# Replacements in a minibinder against an HPF/RaiA family protein

The binder covered a surface formed by two helices and a short loop of the target, an HPF/RaiA family ribosome-associated protein from Betaproteobacteria. The patch was largely hydrophobic, with arginines along its edges.

Target sequence: MQILVRTHHPEAAQLRETVERRVRFAFRRLNALVPRADIKLDDINGPRGGADKRCQIALHTDGAGPVVVSSVARNWRCALDEALASAARHLLRAWRRQATPRRQRRRDRMAGAEHSGGTEQPT

Starting binder, 69 residues: PDPELLRYLRSLPEEQREAVKRAWRESGGDAEAFLRRLEREPAFRNDPPAPIMIAAYGGKPETFAAFAQ

Co-folded model of the target and the binder:
């Protein structure tokens, strides 16, 4: 799994290793399904306070379509953890739809294009 | 069991550790029931942590059984 962390903030840049470790750990069982993750760490309000740290996660999937989520919190660790949880939920929902071979299974998930995703275990 | 997932679970705050154990016991070992119960736990105001959801999804999570016992 390739993980790219982008930020213009020196304080967030100090978190690169932690971000990579957390992303790699969370998705290690899905490495073939998610070959790449792009992580962006921002400060959306600067010094104005409040929950102003943003984490955007873009998962590039093999057959489940792209997953893009964003979370805002008072620090980047919280924003990361919330964004990771949101990304996982979206990915698992998309994957559950694909893993259910009900008639009319959509296209092949290897294409990585226009599919809505699926899950490994149907409900 | 997965030793990396066990270390992660043991590193959680006590409230979250107890929520995972309770959800697992109440699920009777069923992965989908576990996730549904976990999503309702007060310790997880939003989605459950990504490592827990992904590990639970894929089958028979023996690691959660070991953690809860």
């Amino acid at each position: 799994m390739q993980i790219l962390v982008r930020t213009h903030h020196p304080e967030a840049a100090q978190l690169r290793e932690t971000v990579e470790r957390r992303v790699r750990f969370a998705f290690r069982r899905l490495n073939a399904l998610v070959p790449r993750a792009d992580i962006k760490l921002d400060d959306i309000n600067g010094p104005r306070g409040g929950a102003d740290k943003r984490c955007q996660i873009a998962l590039h999937t093999d057959g489940a379509g792209p997953v893009v989520v964003s979370s805002v919190a008072r620090n980047w660790r919280c924003a990361l953890d919330e964004a990771l949880a949101s990304a996982a939920r979206h990915l698992l929902r998309a994957w559950r739809r694909q893993a259910t071979p009900r008639r009319q299974r959509r296209r092949d998930r290897m294409a990585g294009a226009e599919h809505s995703g699926g899950t490994e275990q149907p409900t | 069991p997965d030793p990396e997932l066990l270390r992660y679970l043991r590193s959680l705050p006590e409230e979250q550790r107890e929520a995972v154990k309770r959800a697992w016991r109440e699920s009777g070992g069923d992965a989908e029931a576990f996730l549904r119960r976990l999503e309702r736990e007060p310790a997880f105001r939003n989605d459950p942590p990504a490592p827990i959801m992904i590990a639970a999804y894929g089958g028979k999570p023996e690691t959660f059984a070991a953690f809860a016992q």

In the starting model, the binder's fourth helix laid Ala50, Pro51, Met53, Ile54 and Tyr57 across the patch. Its Asp2 and Glu4 formed salt bridges with target Arg28, Asp2 also reached Arg29, and Glu39 and Asp47 paired with target Arg89.

All structures and binding effects here came from computational prediction, not from laboratory measurement. Each candidate was built on the template, the best design up to that point, and compared with it.

## E4D, L5V and I54S

In the binder's first helix, Glu4 lay against target Phe25 and paired with Arg28, while Leu5 grazed both. Binder Ile54 sat among target Phe27, Leu30 and Ala88. Predicted binding weakened sharply relative to the template, and the candidate could not be placed reliably. A small, polar serine probably suited that hydrophobic spot poorly, although the other replacements may have contributed.

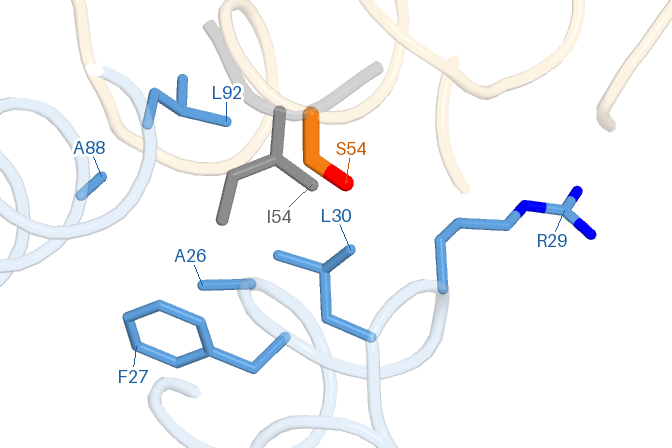
I54S overlaid on the earlier pose near target Phe27, Leu30 and Ala88, with the old side chain gray, the new one orange and target residues blue. Each close-up shows one of several predicted models, with close polar atoms joined by dashes; some don't hold up in repeat predictions, and the text doesn't count them.

## A55H and Y57F

Both positions lay in the binder's fourth helix, where Ala55 had no lasting contact and Tyr57 rested on target Leu92, Trp95 and Arg96. The candidate was predicted to outperform the template.

The binder settled slightly differently. His55 hydrogen-bonded to the backbone of target Phe25 and leaned on Arg28. Phe57 kept target Leu92 and Trp95 and made a backbone hydrogen bond to Arg29. Binder Glu4 also came to rest against target Arg28, and Ile54 against Ala26. Histidine plausibly supplied reach and polarity that alanine lacked, but the credit could not be divided. This candidate became the template.

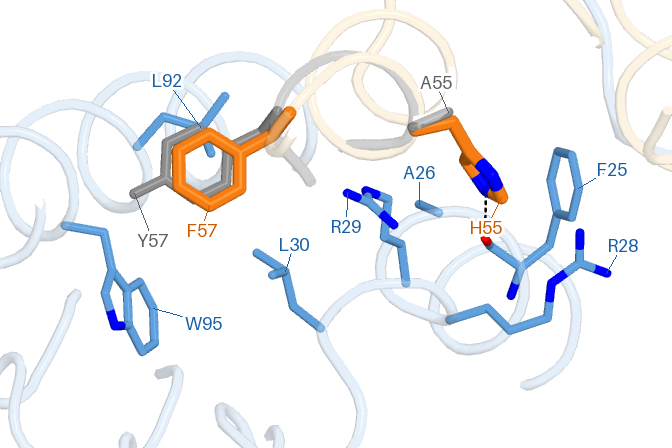
Y57F and A55H near target Phe25, Arg28, Leu92 and Trp95, with the old binder overlaid on the new pose.

## L35W and D47H

Leu35, in the binder's third helix, brushed target Arg96. Its loop residue Asp47 lay against target Ala85 and Arg89, forming a salt bridge with the arginine. With these replacements, the modelled hold on the target was far weaker, and no dependable complex emerged. Histidine removed a complementary charge, and tryptophan may have crowded the binder's fold.

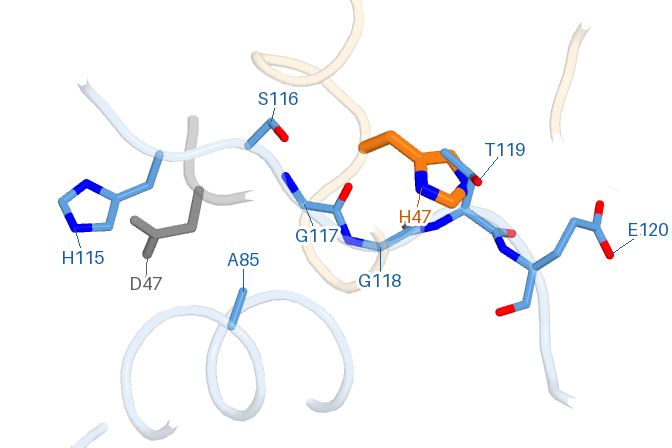
D47H overlaid on the earlier pose near target Ala85 and His115.

## H55A and G58A

Binder His55 engaged the target's Phe25 backbone and Arg28, while Gly58, ending the fourth helix, made a backbone hydrogen bond to target Arg29. Predicted binding fell far below the template's.

Neither alanine kept a lasting contact, and as the binder moved, its Glu4 lost hold of target Arg28. The result suggested that His55, Gly58 or both helped seat this edge of the interface.

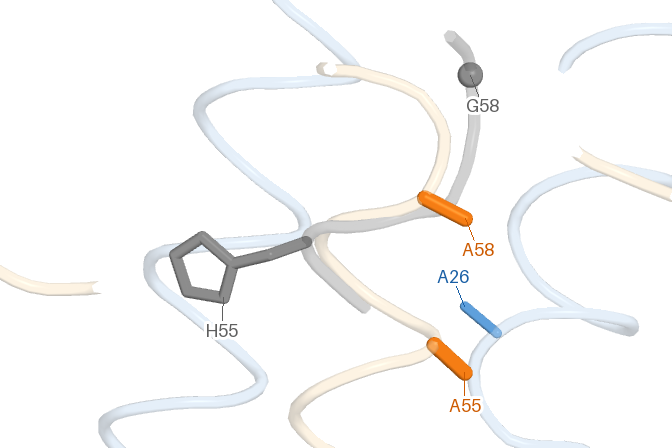
H55A and G58A near target Ala26, with the old binder overlaid on the new pose.

## R7E, R45S and H55Q

Binder Arg7, in the first helix, and Arg45, in a loop, had no persistent target contacts, whereas His55 met target Phe25 and Arg28. The candidate underperformed the template by a wide predicted margin, and its placement was uncertain. Glutamine can form hydrogen bonds but may have been a poor substitute for a flat ring. Losing the arginines could also have affected the binder itself.

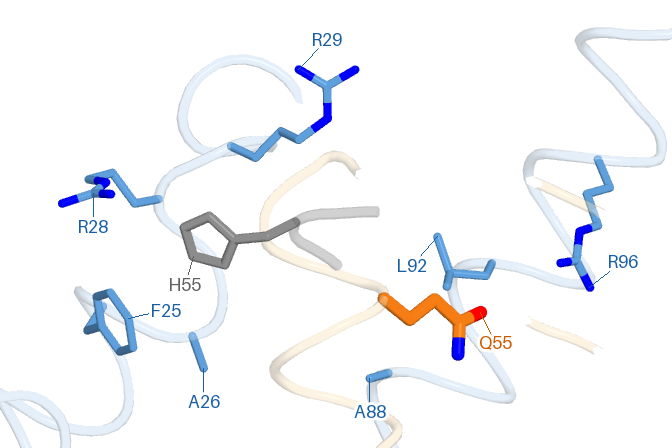
H55Q overlaid on the earlier pose near target Phe25, Arg28 and Arg29.

## D2E and D47N

These binder loop aspartates formed salt bridges, Asp2 with target Arg28 and Asp47 with target Arg89. With D2E and D47N, the binder was expected to hold much less firmly, and no credible arrangement was found. Glutamate preserved the charge while asparagine removed it, making position 47 the likelier cause.

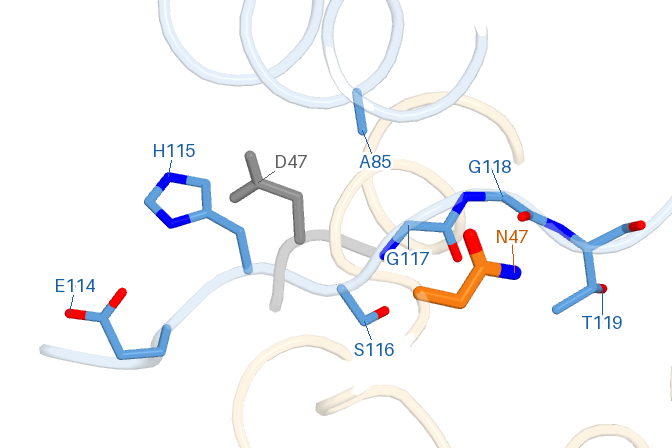
D47N overlaid on the earlier pose near target Ala85 and His115.

## Y8D, P13S and R45H

Tyr8, in the binder's first helix, rested on target Phe25, while its loop residues Pro13 and Arg45 made no regular contact. Computed binding weakened greatly, leaving the binder's position unresolved. Trading an aromatic ring for a short, charged side chain probably left target Phe25 less well covered.

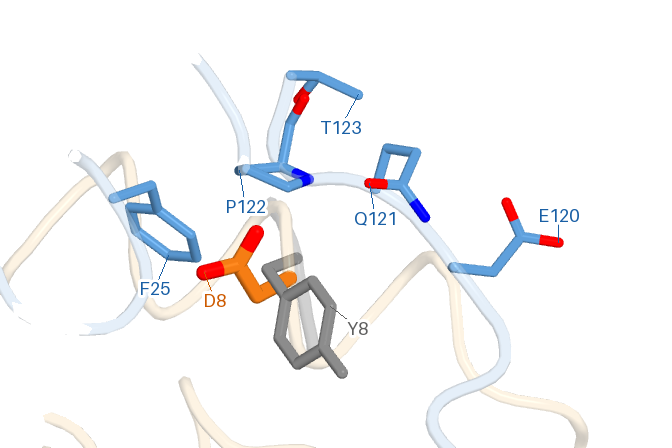
Y8D overlaid on the earlier pose near target Phe25.

## P51V and G59W

Binder Pro51, early in the fourth helix, fitted against target Phe25 and Ala26. Gly59, in the following loop, skimmed target Arg29. The candidate was predicted to fall well short of the template and had no trustworthy placement. Valine may have disturbed proline's compact fit, or tryptophan may have strained a turn suited to glycine.

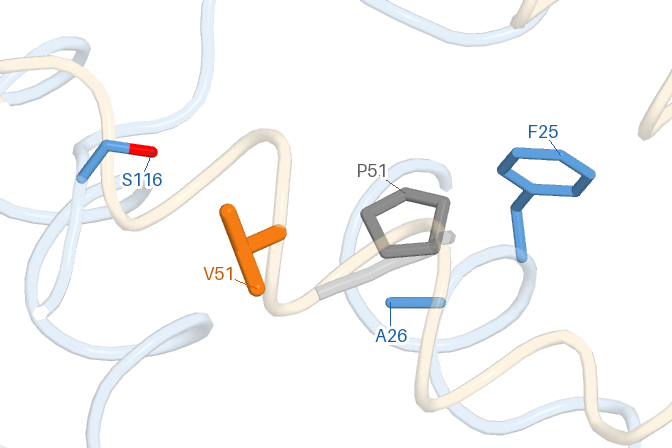
P51V overlaid on the earlier pose near target Phe25 and Ala26.

## N46R and P48V

These positions flanked Asp47 in the binder's loop. Asn46 had no stable target contact, and Pro48 lightly touched target Ala85. With the pair replaced, the predicted grip was much looser.

Arg46 found no partner and Val48 still only grazed target Ala85. However, the binder shifted, and its unchanged Asp47 lost both Ala85 and the salt bridge to Arg89. The original neighbors had probably helped position that aspartate.

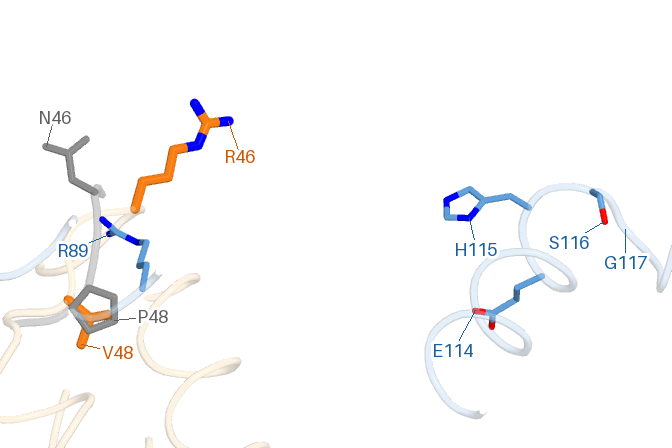
N46R and P48V near target Arg89 and His115.

## P51L and G58A

Binder Pro51 contacted target Phe25 and Ala26, and Gly58 hydrogen-bonded through its backbone to target Arg29. Modelled binding dropped steeply relative to the template, with no reliable docking. Both replacements added bulk where space may have been limited. G58A had already appeared in a poor candidate, so leucine could not be blamed alone.

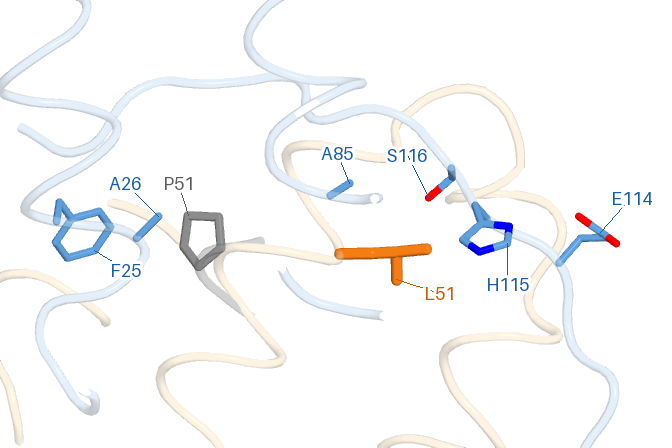
P51L overlaid on the earlier pose near target Phe25 and Ala26.

## E4D, E32F and F57M

Binder Glu4 lay against target Phe25 and Arg28, pairing with the latter. Glu32, in the third helix, only brushed target Arg96. Phe57 touched target Leu92 and Trp95 and made a backbone hydrogen bond to Arg29. The candidate was computed to outperform the template.

In an adjusted pose, binder Asp4 kept the salt bridge to target Arg28, Phe32 lay against Arg96, and Met57 retained only Leu92. Binder Asp2 regained its salt bridge to target Arg29, while Gly58 lost its hydrogen bond there. An aromatic face can pair well with arginine, which may have offset the losses, but no replacement was tested alone. All three passed into the new template.

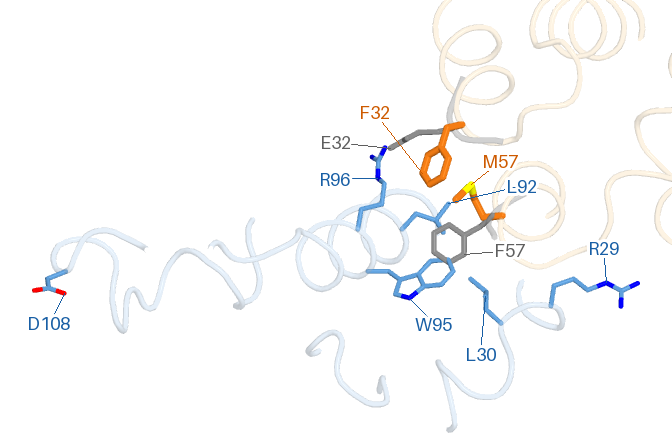
F57M and E32F near target Leu92, Trp95 and Arg96.

## D4E, Y8F and L35Y

Binder Asp4 paired with target Arg28, Tyr8 covered Phe25, and Leu35 just reached Leu92. With these replacements, the binder was predicted to hold far less firmly and could not be positioned with confidence. Glu4 had been tolerated before, so the missing hydroxyl at position 8 or the extra bulk at 35 seemed more suspect. The contacts did not settle it.

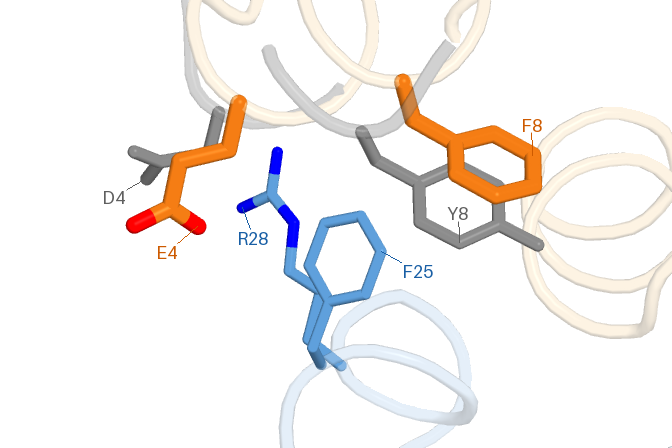
D4E and Y8F near target Phe25 and Arg28.

## L5V, G58R and G59R

Binder Leu5 grazed target Phe25 and Arg28. Gly58 and Gly59 lay lightly against target Arg29, with Gly58 also near Leu30. Predicted binding weakened severely, and no convincing complex formed. The new arginines probably brought bulk and repelling charge toward target Arg29, besides restricting the binder's backbone.

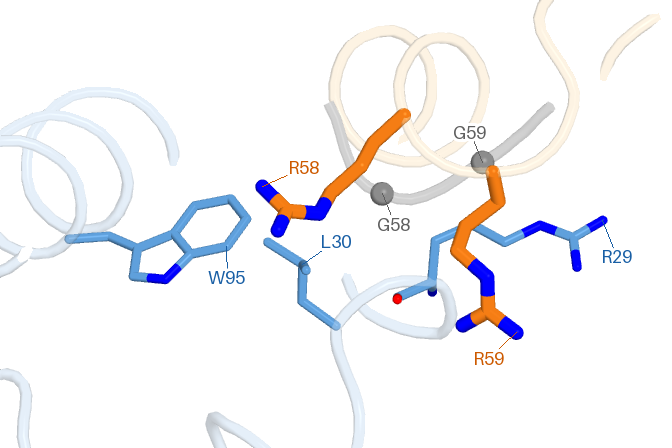
G58R and G59R overlaid on the earlier pose near target Arg29, Leu30 and Trp95.

## D2G and I54L

Binder Asp2 paired with target Arg28 and Arg29, and Ile54 nestled among target Ala26, Phe27, Leu30, Ala88 and Leu92. The candidate trailed the template badly in the prediction, without a dependable binding mode. Glycine could form no salt bridges, and leucine, though equally hydrophobic, branches differently and may have fitted less well.

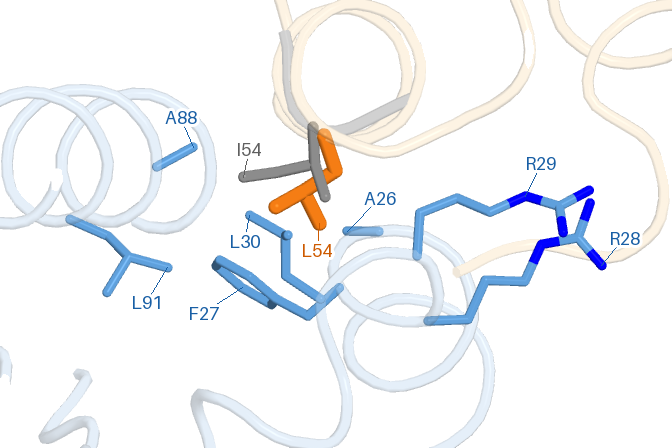
I54L overlaid on the earlier pose near target Phe27, Leu30 and Ala88.

## L5I and P51Q

Binder Leu5 lay at the margin of target Phe25 and Arg28, and Pro51 sat against Phe25 and Ala26. With L5I and P51Q, the computed hold was much weaker and the placement unreliable. A long, polar glutamine seemed ill suited to this close, nonpolar contact, though isoleucine could also have unsettled the binder's first helix.

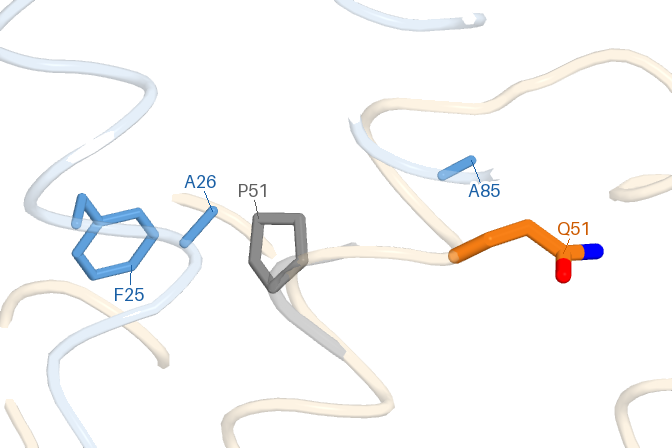
P51Q overlaid on the earlier pose near target Phe25 and Ala26.

## F32E, P51F and H55A

Binder Phe32 rested on target Arg96, and Pro51 on Phe25 and Ala26. His55 now lay against target Phe25 and Arg29 and hydrogen-bonded to Arg28. Expected binding declined sharply, and the complex remained undefined. Two replacements restored starting residues, probably giving up their acquired contacts, while the third put a large ring where proline had fitted.

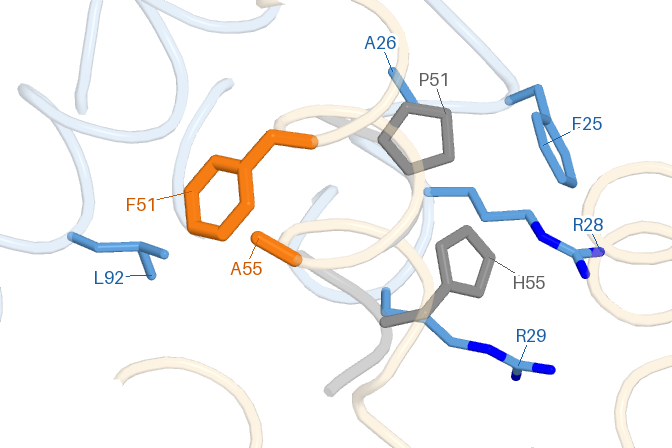
H55A and P51F overlaid on the earlier pose near target Phe25, Ala26 and Arg28.

## A50R, P51A and I54A

Along the binder's fourth helix, Ala50 touched target Leu84, Pro51 met Phe25 and Ala26, and Ile54 occupied the hydrophobic center. The candidate was predicted to underperform the template substantially.

The binder adopted a different pose. Its Arg50 formed a salt bridge with target Glu82 but came close to the like-charged Arg89. Ala51 had no lasting contact, and Ala54 merely brushed target Glu82 and Ala85. The new salt bridge apparently could not make up for the lost hydrophobic fit.

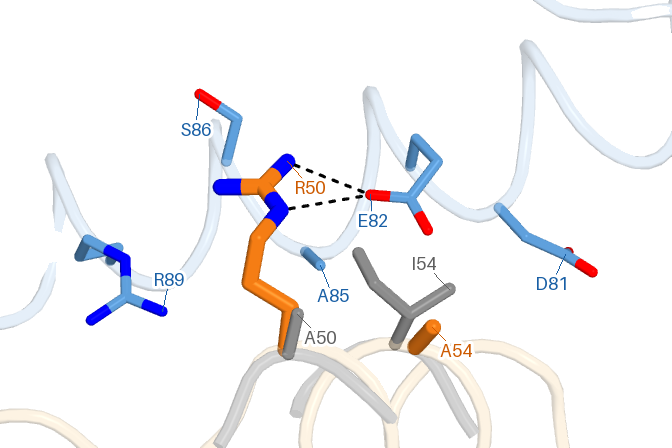
I54A and A50R near target Glu82, Ala85 and Arg89, with the old binder overlaid on the new pose.

## A50M and H55Y

Binder Ala50 sat against target Leu84, while His55 contacted Phe25, Arg28 and Arg29. With A50M and H55Y, the modelled grip was far weaker, and no reliable placement resulted. Both side chains grew, so crowding was plausible, and tyrosine could not offer a hydrogen bond at the same reach as histidine.

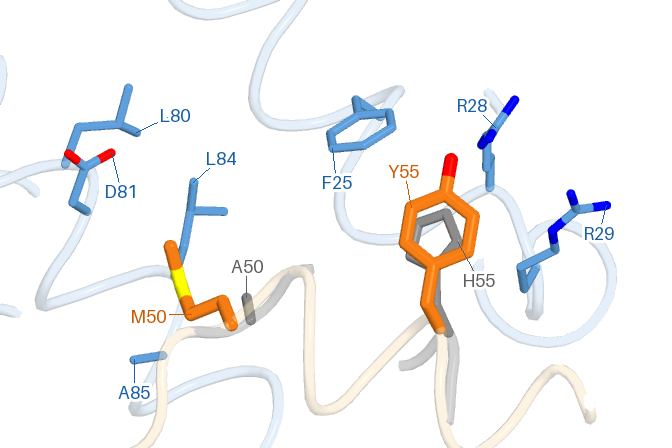
H55Y and A50M overlaid on the earlier pose near target Phe25, Arg28 and Leu84.

## The final design

The best design was the template carrying E4D, E32F, A55H and Y57M relative to the start. Its predicted binding was far better than the starting binder's, and its interface was modelled with confidence.

Final sequence: PDPDLLRYLRSLPEEQREAVKRAWRESGGDAFAFLRRLEREPAFRNDPPAPIMIHAMGGKPETFAAFAQ

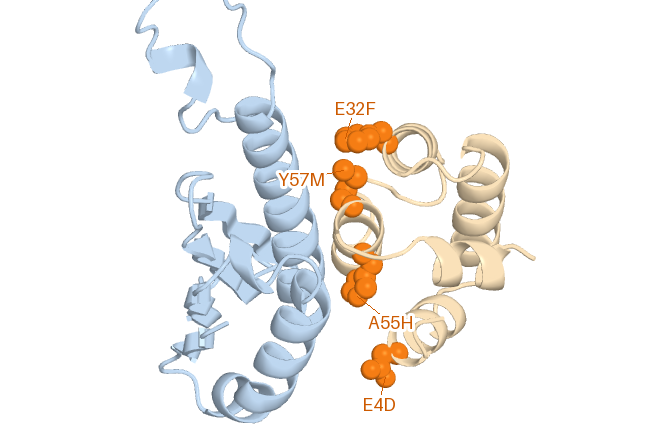
The final complex, with the target pale blue, the binder pale orange and side chains differing from the start as orange spheres.

## What the predictions favored

Because replacements always came in groups, these preferences remained inferences. The predictions favored a closely fitted, nonpolar face on the binder's fourth helix: small Ala50 against target Leu84, Pro51 against Phe25 and Ala26, Met53 against Ala85 and Ala88, and branched Ile54 at the center, by Phe27 and Leu30. Position 57 accommodated aromatic residues or methionine against target Leu92.

At the edges, they favored acids at binder positions 2 and 4 for target Arg28 and Arg29, and Asp47, with its original loop neighbors, for Arg89. Rings completed the interface, with binder Tyr8 on target Phe25, Phe32 on Arg96, and His55 beside Phe25, hydrogen-bonding to Arg28.

The changes to avoid, on these predictions, were removing those acids, placing positive charge near the target's arginines, replacing binder Pro51, Ile54 or His55, and enlarging Leu35, Ala50, Gly58 or Gly59.